Redesigning a minibinder against a Bacillales SRPBCC family protein

The starting design was an 88-residue helical minibinder aimed at an SRPBCC family protein from Bacillales. All structures and binding changes here are computational predictions, not observations.

Target: MGEILLTGYVSKSRAIDVYDKISDFKNYSGYVDIVREVTVEEITSKHSISTWKVDFENGILCWKENDYFKHEELRIDFEKCEGDIEELTGFWSVSQEDEGVIVTFKAKYNLGISMLEDILDPIAGEILAHTISEILKGILEEIELSPPKIQTIALEEETI

Starting binder: DERIEILAEYLRLAAKHPEQLEYHIQVVEIVIDIAKNPGALSEKFMKRILRRLQFLFAYAILFYKEQGDEENVEIAKRLQRRIMKYAQ

In silico complex, binder last:
């Protein structure tokens, strides 16, 4: 099991405008070269199912997720339901800080093969954080990203 | 199957030492051997492993890109492409 925390700052912006850009998933493939495909099936105004194909350093991740839009909180909760990576859940959050905006991405993930988790989960966190950072830079060109915080649970009791 | 244990050992070395692609070469050779001679290993289990190995090679590629070492970026990409046929 691993956790990723990314934070960034967008100067001279309104939180609602940044949230609208982040939430506009259907247009990511036009902004971000590594997003090969994204399709969005709107279930309600607050719930969509998005399907993604994203390049990551010569590989391709394919998945489908539920997205829950909490507009009053400027937050998007997501959870993977199909595809690559056994577990992936988390949120996007946006908050106003004076004249700028703080963007937060937090996710928990698990690759789901127990013999490989202690080996691959740490490096998967690095790659996922890098991939999400590239996406953020593509949709928010002026974003200033802090170094990602990646935390893995070393399960020394688990059989290898 | 002893090959799985050997694979896990080289995976650990490759993950810890992205600067030494010799370990990635061993991973590729073992994976191809298993793919051609699966024995009792299920096709579903091997495809799951192969899809997870994309992270191993992506990590090496990212490492060499950050070093500006385009020669080793291309070597790592070629190694990954050799096993991608079996992940489909």
């Amino acid at each position: 099991m691993g956790e990723i925390l990314l934070t960034g700052y967008v100067s001279k912006s309104r939180a609602i405008d940044v949230y609208d850009k982040i939430s506009d998933f259907k247009n990511y493939s036009g902004y971000v070269d590594i997003v090969r495909e994204v399709t969005v099936e709107e279930i309600t105004s607050k719930h969509s199912i998005s399907t993604w194909k994203v390049d990551f350093e010569n590989g391709i991740l394919c998945w489908k997720e539920n997205d829950y839009f909490k507009h009053e909180e400027l937050r998007i909760d997501f959870e993977k339901c199909e595809g690559d990576i056994e577990e992936l859940t988390g949120f996007w959050s946006v908050s106003q800080e004076d004249e700028g905006v703080i963007v937060t991405f937090k996710a928990k993930y698990n690759l789901g093969i127990s013999m490989l988790e202690d080996i691959l989960d740490p490096i998967a966190g690095e790659i996922l954080a890098h991939t999400i950072s590239e996406i953020l830079k593509g949709i928010l060109e002026e974003i200033e990203l802090s170094p990602p915080k990646i935390q893995t649970i070393a399960l020394e009791e688990e059989t290898i | 199957d002893e090959r799985i244990e050997i694979l896990a050992e080289y995976l650990r070395l490759a993950a810890k030492h992205p600067e030494q692609l010799e370990y990635h070469i061993q991973v590729v050779e073992i994976v191809i051997d298993i793919a051609k001679n699966p024995g009792a290993l299920s096709e579903k289990f091997m495809k799951r492993i192969l899809r997870r190995l994309q992270f191993l090679f992506a990590y090496a590629i990212l490492f060499y890109k950050e070093q500006g070492d385009e020669e080793n970026v291309e070597i790592a990409k070629r190694l990954q492409r050799r096993i991608m046929k079996y992940a489909q």

The binder's third helix made most of the contact. Its Phe55 sat among hydrophobic target residues including Phe56, Leu61, Leu111 and Ile127, while its Arg48, Arg51 and Lys65 paired with the target's Glu86, Asp84 and Glu57. The first helix lay against target Met115, Asp118 and Ile119, and the fourth reached target Asn58.

1. Q54W+K77F was predicted to make binding much weaker. In the third helix, Gln54 had hydrogen-bonded to the backbone of target Ile60; tryptophan lost that bond and leaned on target Gly59 and Leu61. In the fourth, Phe77 met target Asn58, as lysine had. Binder Phe55 also lost contacts, suggesting that added bulk disturbed the central packing.

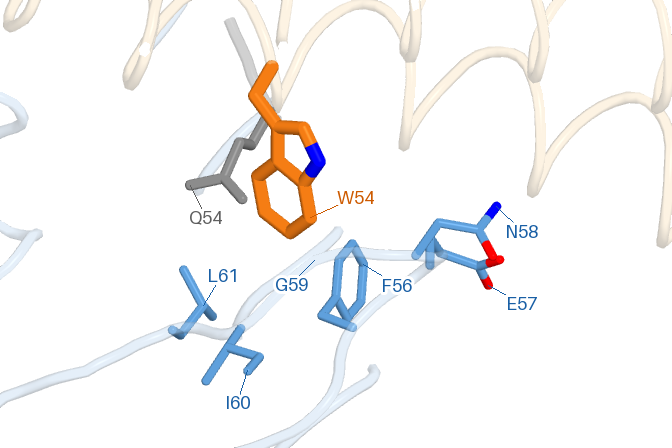
Q54W beside target Phe56, Gly59, Ile60 and Leu61, with the old side chain gray, the new one orange and target residues blue. Dashes in these pictures mark polar contacts in a single prediction; the discussion ignores those that don't recur across predictions.

2. The L62T+R81Q variant engaged the target less strongly than the incumbent in the model. Third-helix Leu62 had covered target Ile127 and His130. Threonine hydrogen-bonded to target Glu57 instead, perhaps a poor trade for nonpolar contact. Position 81 only grazed target Asn58 either way.

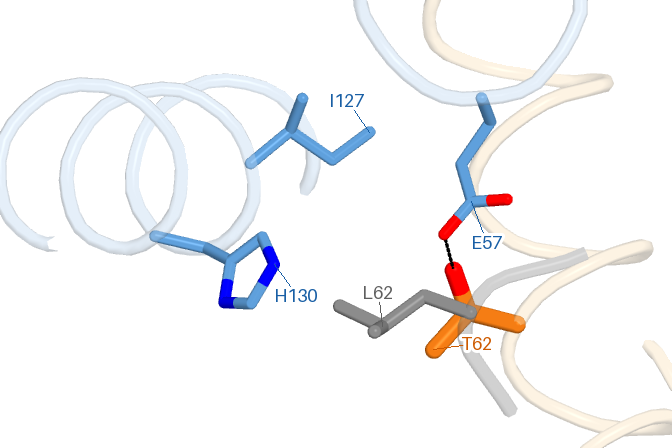
L62T with target Glu57, Ile127 and His130.

3. With R51W+A58L, the predicted association deteriorated. Trp51 gave up arginine's salt bridge to target Asp84 and its hydrogen bond to the target Ile60 backbone. Leu58 reached target Asn58 but lost alanine's contacts with Glu57 and Ile127. Binder Gln54 and Phe55 both left target Phe56, hinting at crowding along the third helix.

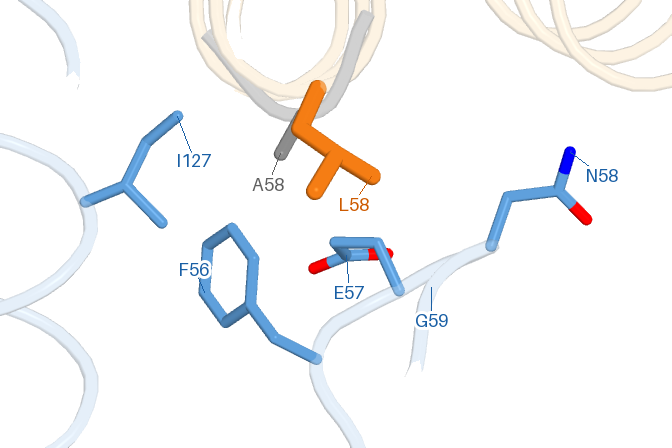
A58L near target Phe56, Glu57, Asn58 and Ile127.

4. The F45M+Y59R variant's predicted affinity rose above the incumbent's, and both changes were carried forward. In the third helix, Arg59 kept tyrosine's contacts with target Ile123 and Ile127, presumably through its long aliphatic stem, but left Glu126. Met45 brushed target Gly112 and Ile113, where phenylalanine had brushed Met115. These contacts do not clearly explain the gain.

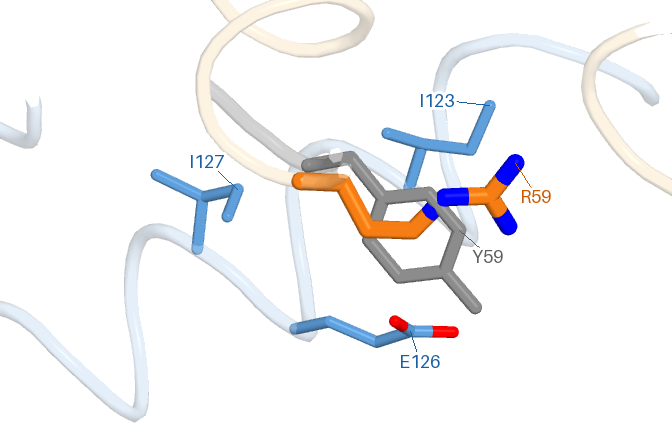
Y59R alongside target Ile123, Glu126 and Ile127.

5. L11I+L62V was expected to weaken binding. First-helix Ile11 retained leucine's contacts with target Leu116 and Ile119, while the shorter Val62 kept target Glu57 but lost His130. Reach at 62 may matter, and both new residues are beta-branched, which helices tend to disfavor.

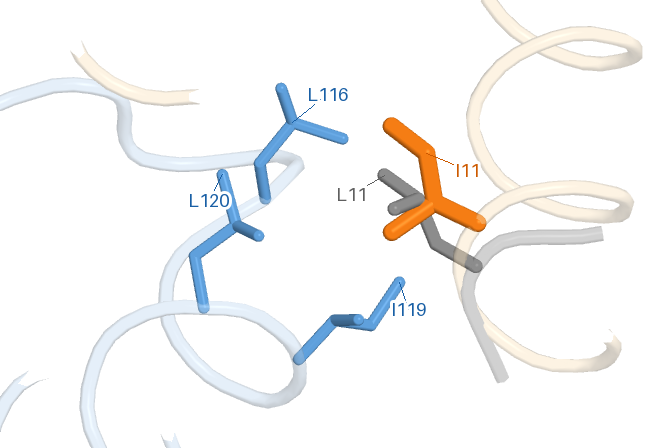
L11I with target Leu116, Ile119 and Leu120.

6. The L56K+K77N variant was modelled to bind about as strongly as the incumbent, which stayed in place. Position 56 remained at the fringe, only skimming the target helix around Ile123. Asn77 added a hydrogen bond to target Asn58, but binder Arg12 lost its salt bridge to target Asp118.

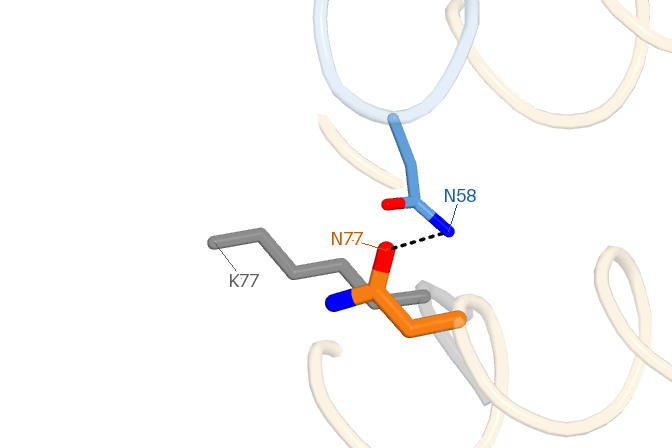
K77N next to target Asn58.

7. With A8W+A15L, the computed association deteriorated sharply. Both first-helix alanines had made only faint contact. Trp8 now met target Met115, and Leu15 met target Ile119 and Ile123, but binder Leu11 left target Leu116 and the Arg12 salt bridge broke. The larger side chains may have displaced the helix.

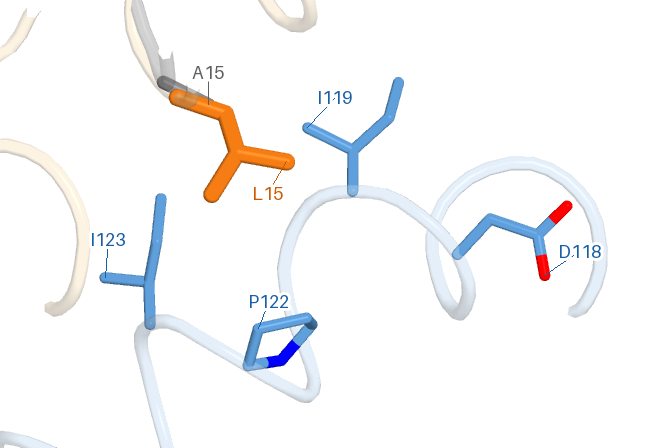
A15L near target Asp118, Ile119, Pro122 and Ile123.

8. The A8K+R48K variant's predicted affinity exceeded the incumbent's, so it took over. Lys8 lay against target Leu116 and Ile119, which alanine had scarcely reached; a flexible chain may fit here more easily than tryptophan's rigid ring. Lys48 kept the salt bridge to target Glu86 while dropping arginine's hydrogen bond to the Gly112 backbone.

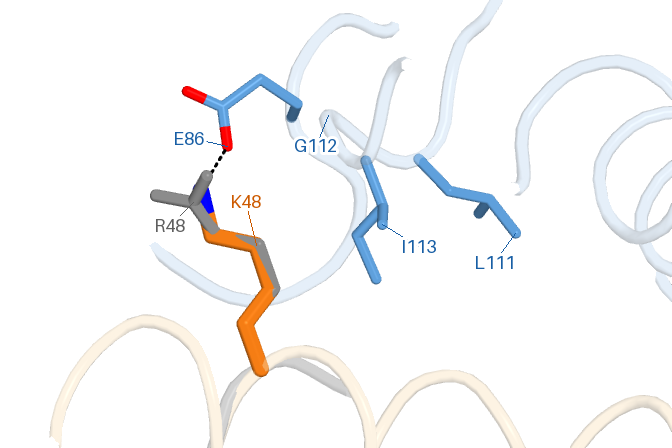
R48K with target Glu86, Leu111, Gly112 and Ile113.

9. R51H+I61L was predicted to leave binding about the same and was not adopted. His51 touched target Asp84 without arginine's salt bridge, and Leu61 added target Asn58 to isoleucine's contact with Glu57. The bridge therefore looked dispensable, making its loss alone an unlikely explanation for variant 3.

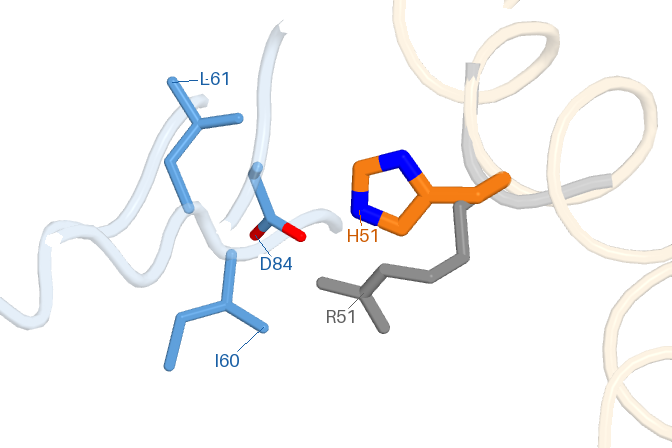
R51H near target Ile60, Leu61 and Asp84.

10. The E2P+R52G variant engaged the target more strongly in the model and became the incumbent. Position 2, at the binder's N-terminal tip, had no consistent contact either way. Gly52 surrendered arginine's backbone hydrogen bond to target Leu111 and its packing against Leu111 and Ile113. Yet binder Leu7 now reached target Leu116, and binder Leu41 reached Met115. Removing a long side chain may have let the binder settle against this target loop.

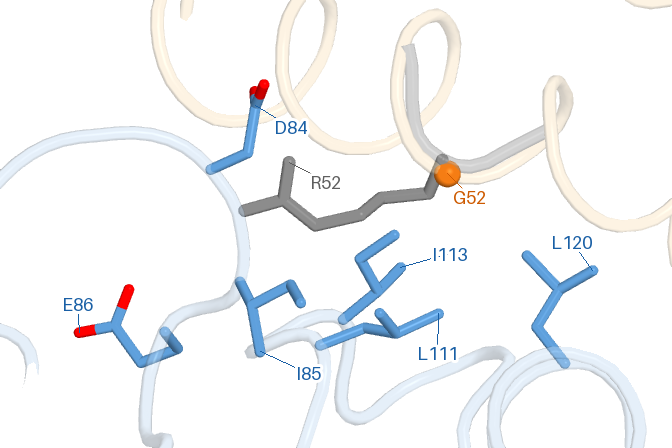
R52G amid target Asp84, Glu86, Leu111, Ile113 and Leu120.

11. With L53V+Q54T, the predicted association held, and the incumbent was retained. These shorter third-helix residues largely withdrew from target Leu120 and Phe56, respectively, and the hydrogen bond to target Ile60 disappeared. That bond seemed optional, so bulk at 54 or the change at 77 better explains variant 1.

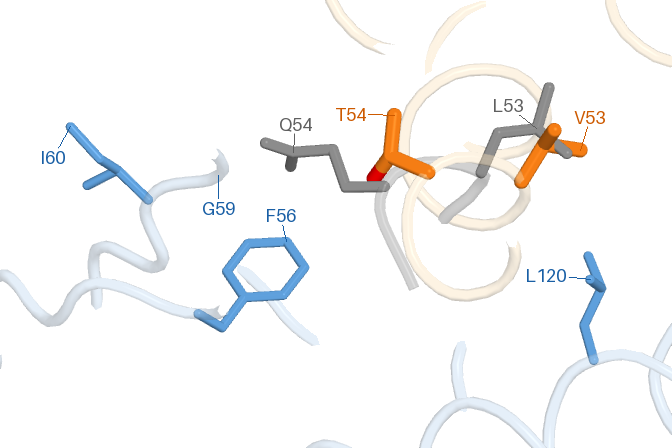
L53V+Q54T with target Phe56, Gly59, Ile60 and Leu120.

12. The L11W+R59Y variant's predicted affinity sank far below the incumbent's. Trp11 exchanged target Ile119 for Leu120, and the restored Tyr59 regained target Glu126. Binder Leu7, Leu41 and Met45 all lost their contacts with the target loop spanning Ile113 to Leu116. Tryptophan may have wedged the surfaces apart, though tyrosine could share the blame.

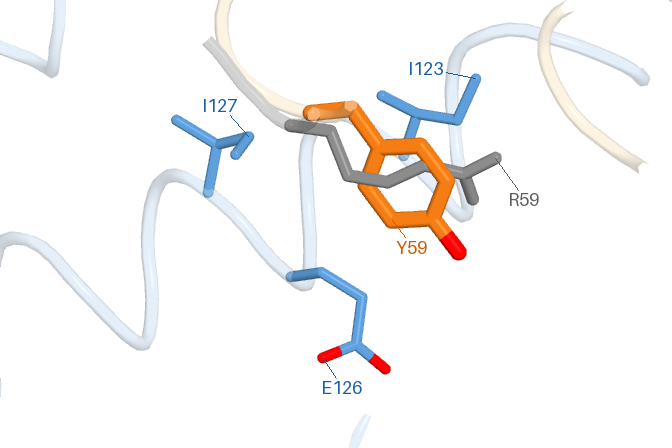
R59Y alongside target Ile123, Glu126 and Ile127.

13. L53T+F55L was expected to weaken binding. Thr53 still touched target Leu120, but Leu55 lost phenylalanine's contacts with target Leu61, Ile85 and Leu128. An underfilled hydrophobic pocket is the likelier cause, although the polar threonine was not tested alone.

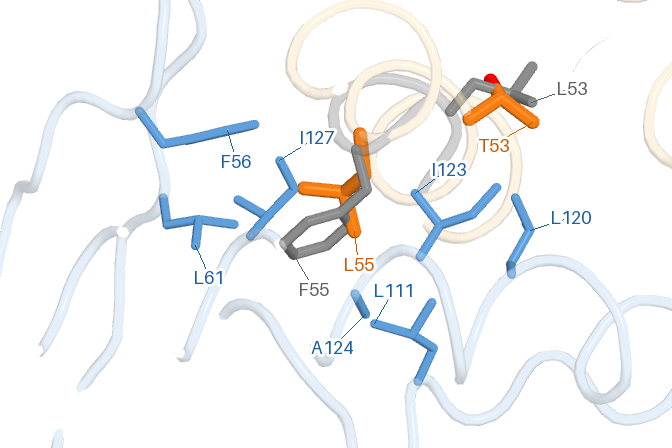
F55L and L53T among target Phe56, Leu61, Leu111, Leu120, Ala124 and Ile127.

14. The R12V+L56T variant was modelled to bind about as strongly as the incumbent and was set aside. First-helix Val12 kept contact with target Ile119 but lost the salt bridge to Asp118, which apparently contributed little. Thr56, like leucine, only grazed target Ile123.

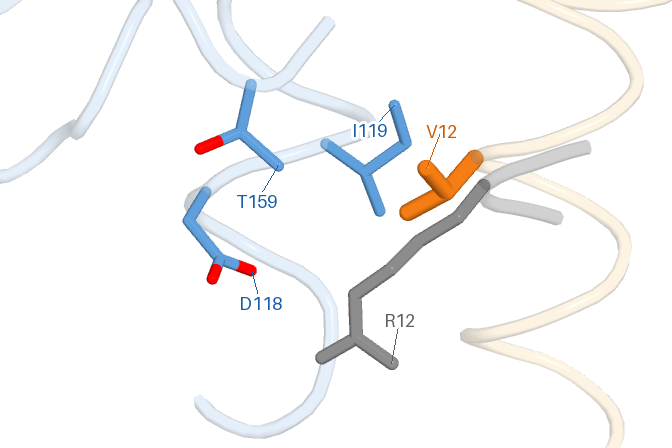
R12V with target Asp118, Ile119 and Thr159.

15. With G52R+R59S, the computed association deteriorated. Arg52 formed salt bridges with target Asp84 and Glu86 and regained its hydrogen bond to target Leu111, but binder Leu7, Leu41 and Met45 came away from the target loop. Ser59 lost target Ile123. The result fit variant 10 in reverse, though the shortened residue at 59 may also have contributed.

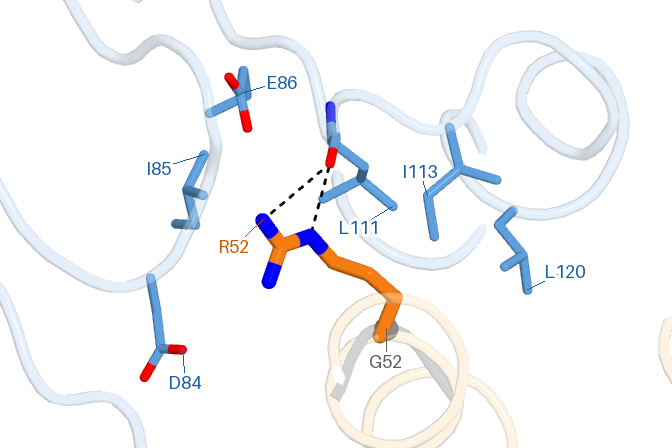
G52R amid target Asp84, Glu86, Leu111, Ile113 and Leu120.

16. The K48R+Q80N variant's predicted affinity stayed about level with the incumbent's, so neither change was kept. Arg48 held the salt bridge to target Glu86 and recovered the Gly112 hydrogen bond. Fourth-helix Asn80 kept glutamine's hydrogen bond to target Asn58 and added one to its backbone. Either basic residue seemed acceptable at 48, pointing tentatively to Lys8 for the gain in variant 8.

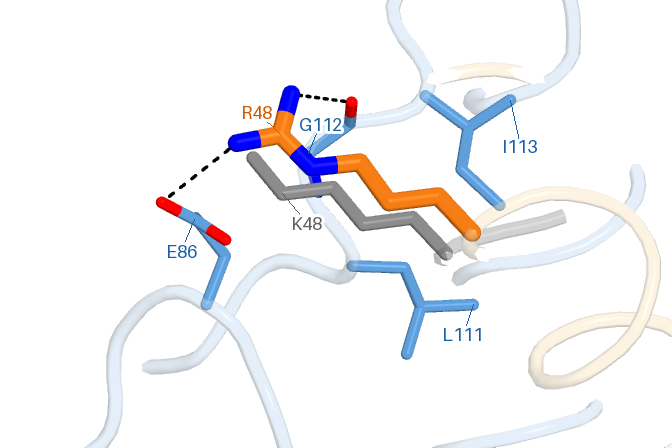
K48R with target Glu86, Leu111, Gly112 and Ile113.

The best design overall was variant 10, carrying E2P+A8K+F45M+R48K+R52G+Y59R. It was predicted to bind far better than the starting design, with a confidently modelled interface.

Final binder: DPRIEILKEYLRLAAKHPEQLEYHIQVVEIVIDIAKNPGALSEKMMKKILRGLQFLFARAILFYKEQGDEENVEIAKRLQRRIMKYAQ

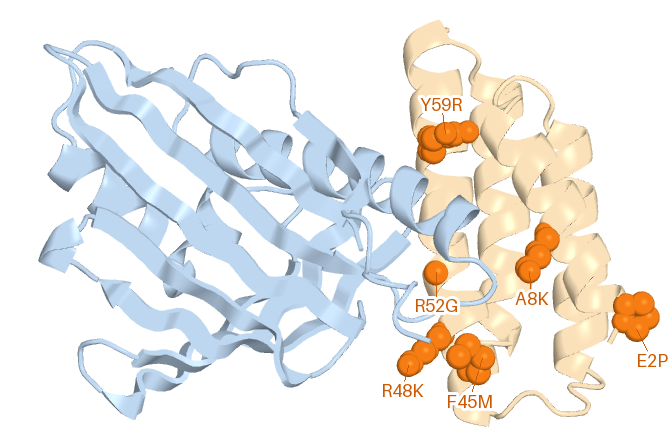
The final complex, with the target pale blue, the binder pale orange and side chains that differ from the start as orange spheres.

Because changes came in pairs, the lessons for individual positions are inferences. The predictions favor phenylalanine at binder position 55 to fill the target's hydrophobic pocket, leucine at 62 to reach target His130, and arginine at 59 across target Ile123 and Ile127. They also favor a close fit to the target's Ile113 to Ile119 stretch, made by binder Leu7, Lys8, Leu11, Leu41 and Met45, with glycine at 52 apparently leaving room. Lysine or arginine at 48 can pair with target Glu86.

Binder position 56 looked tolerant, as did the salt bridges from 12 and 51, and extra polar contacts were no guarantee of stronger predicted binding. The predictions argue against shortening 55 or 62, and above all against added bulk: every variant with tryptophan at 8, 11, 51 or 54 fared worse.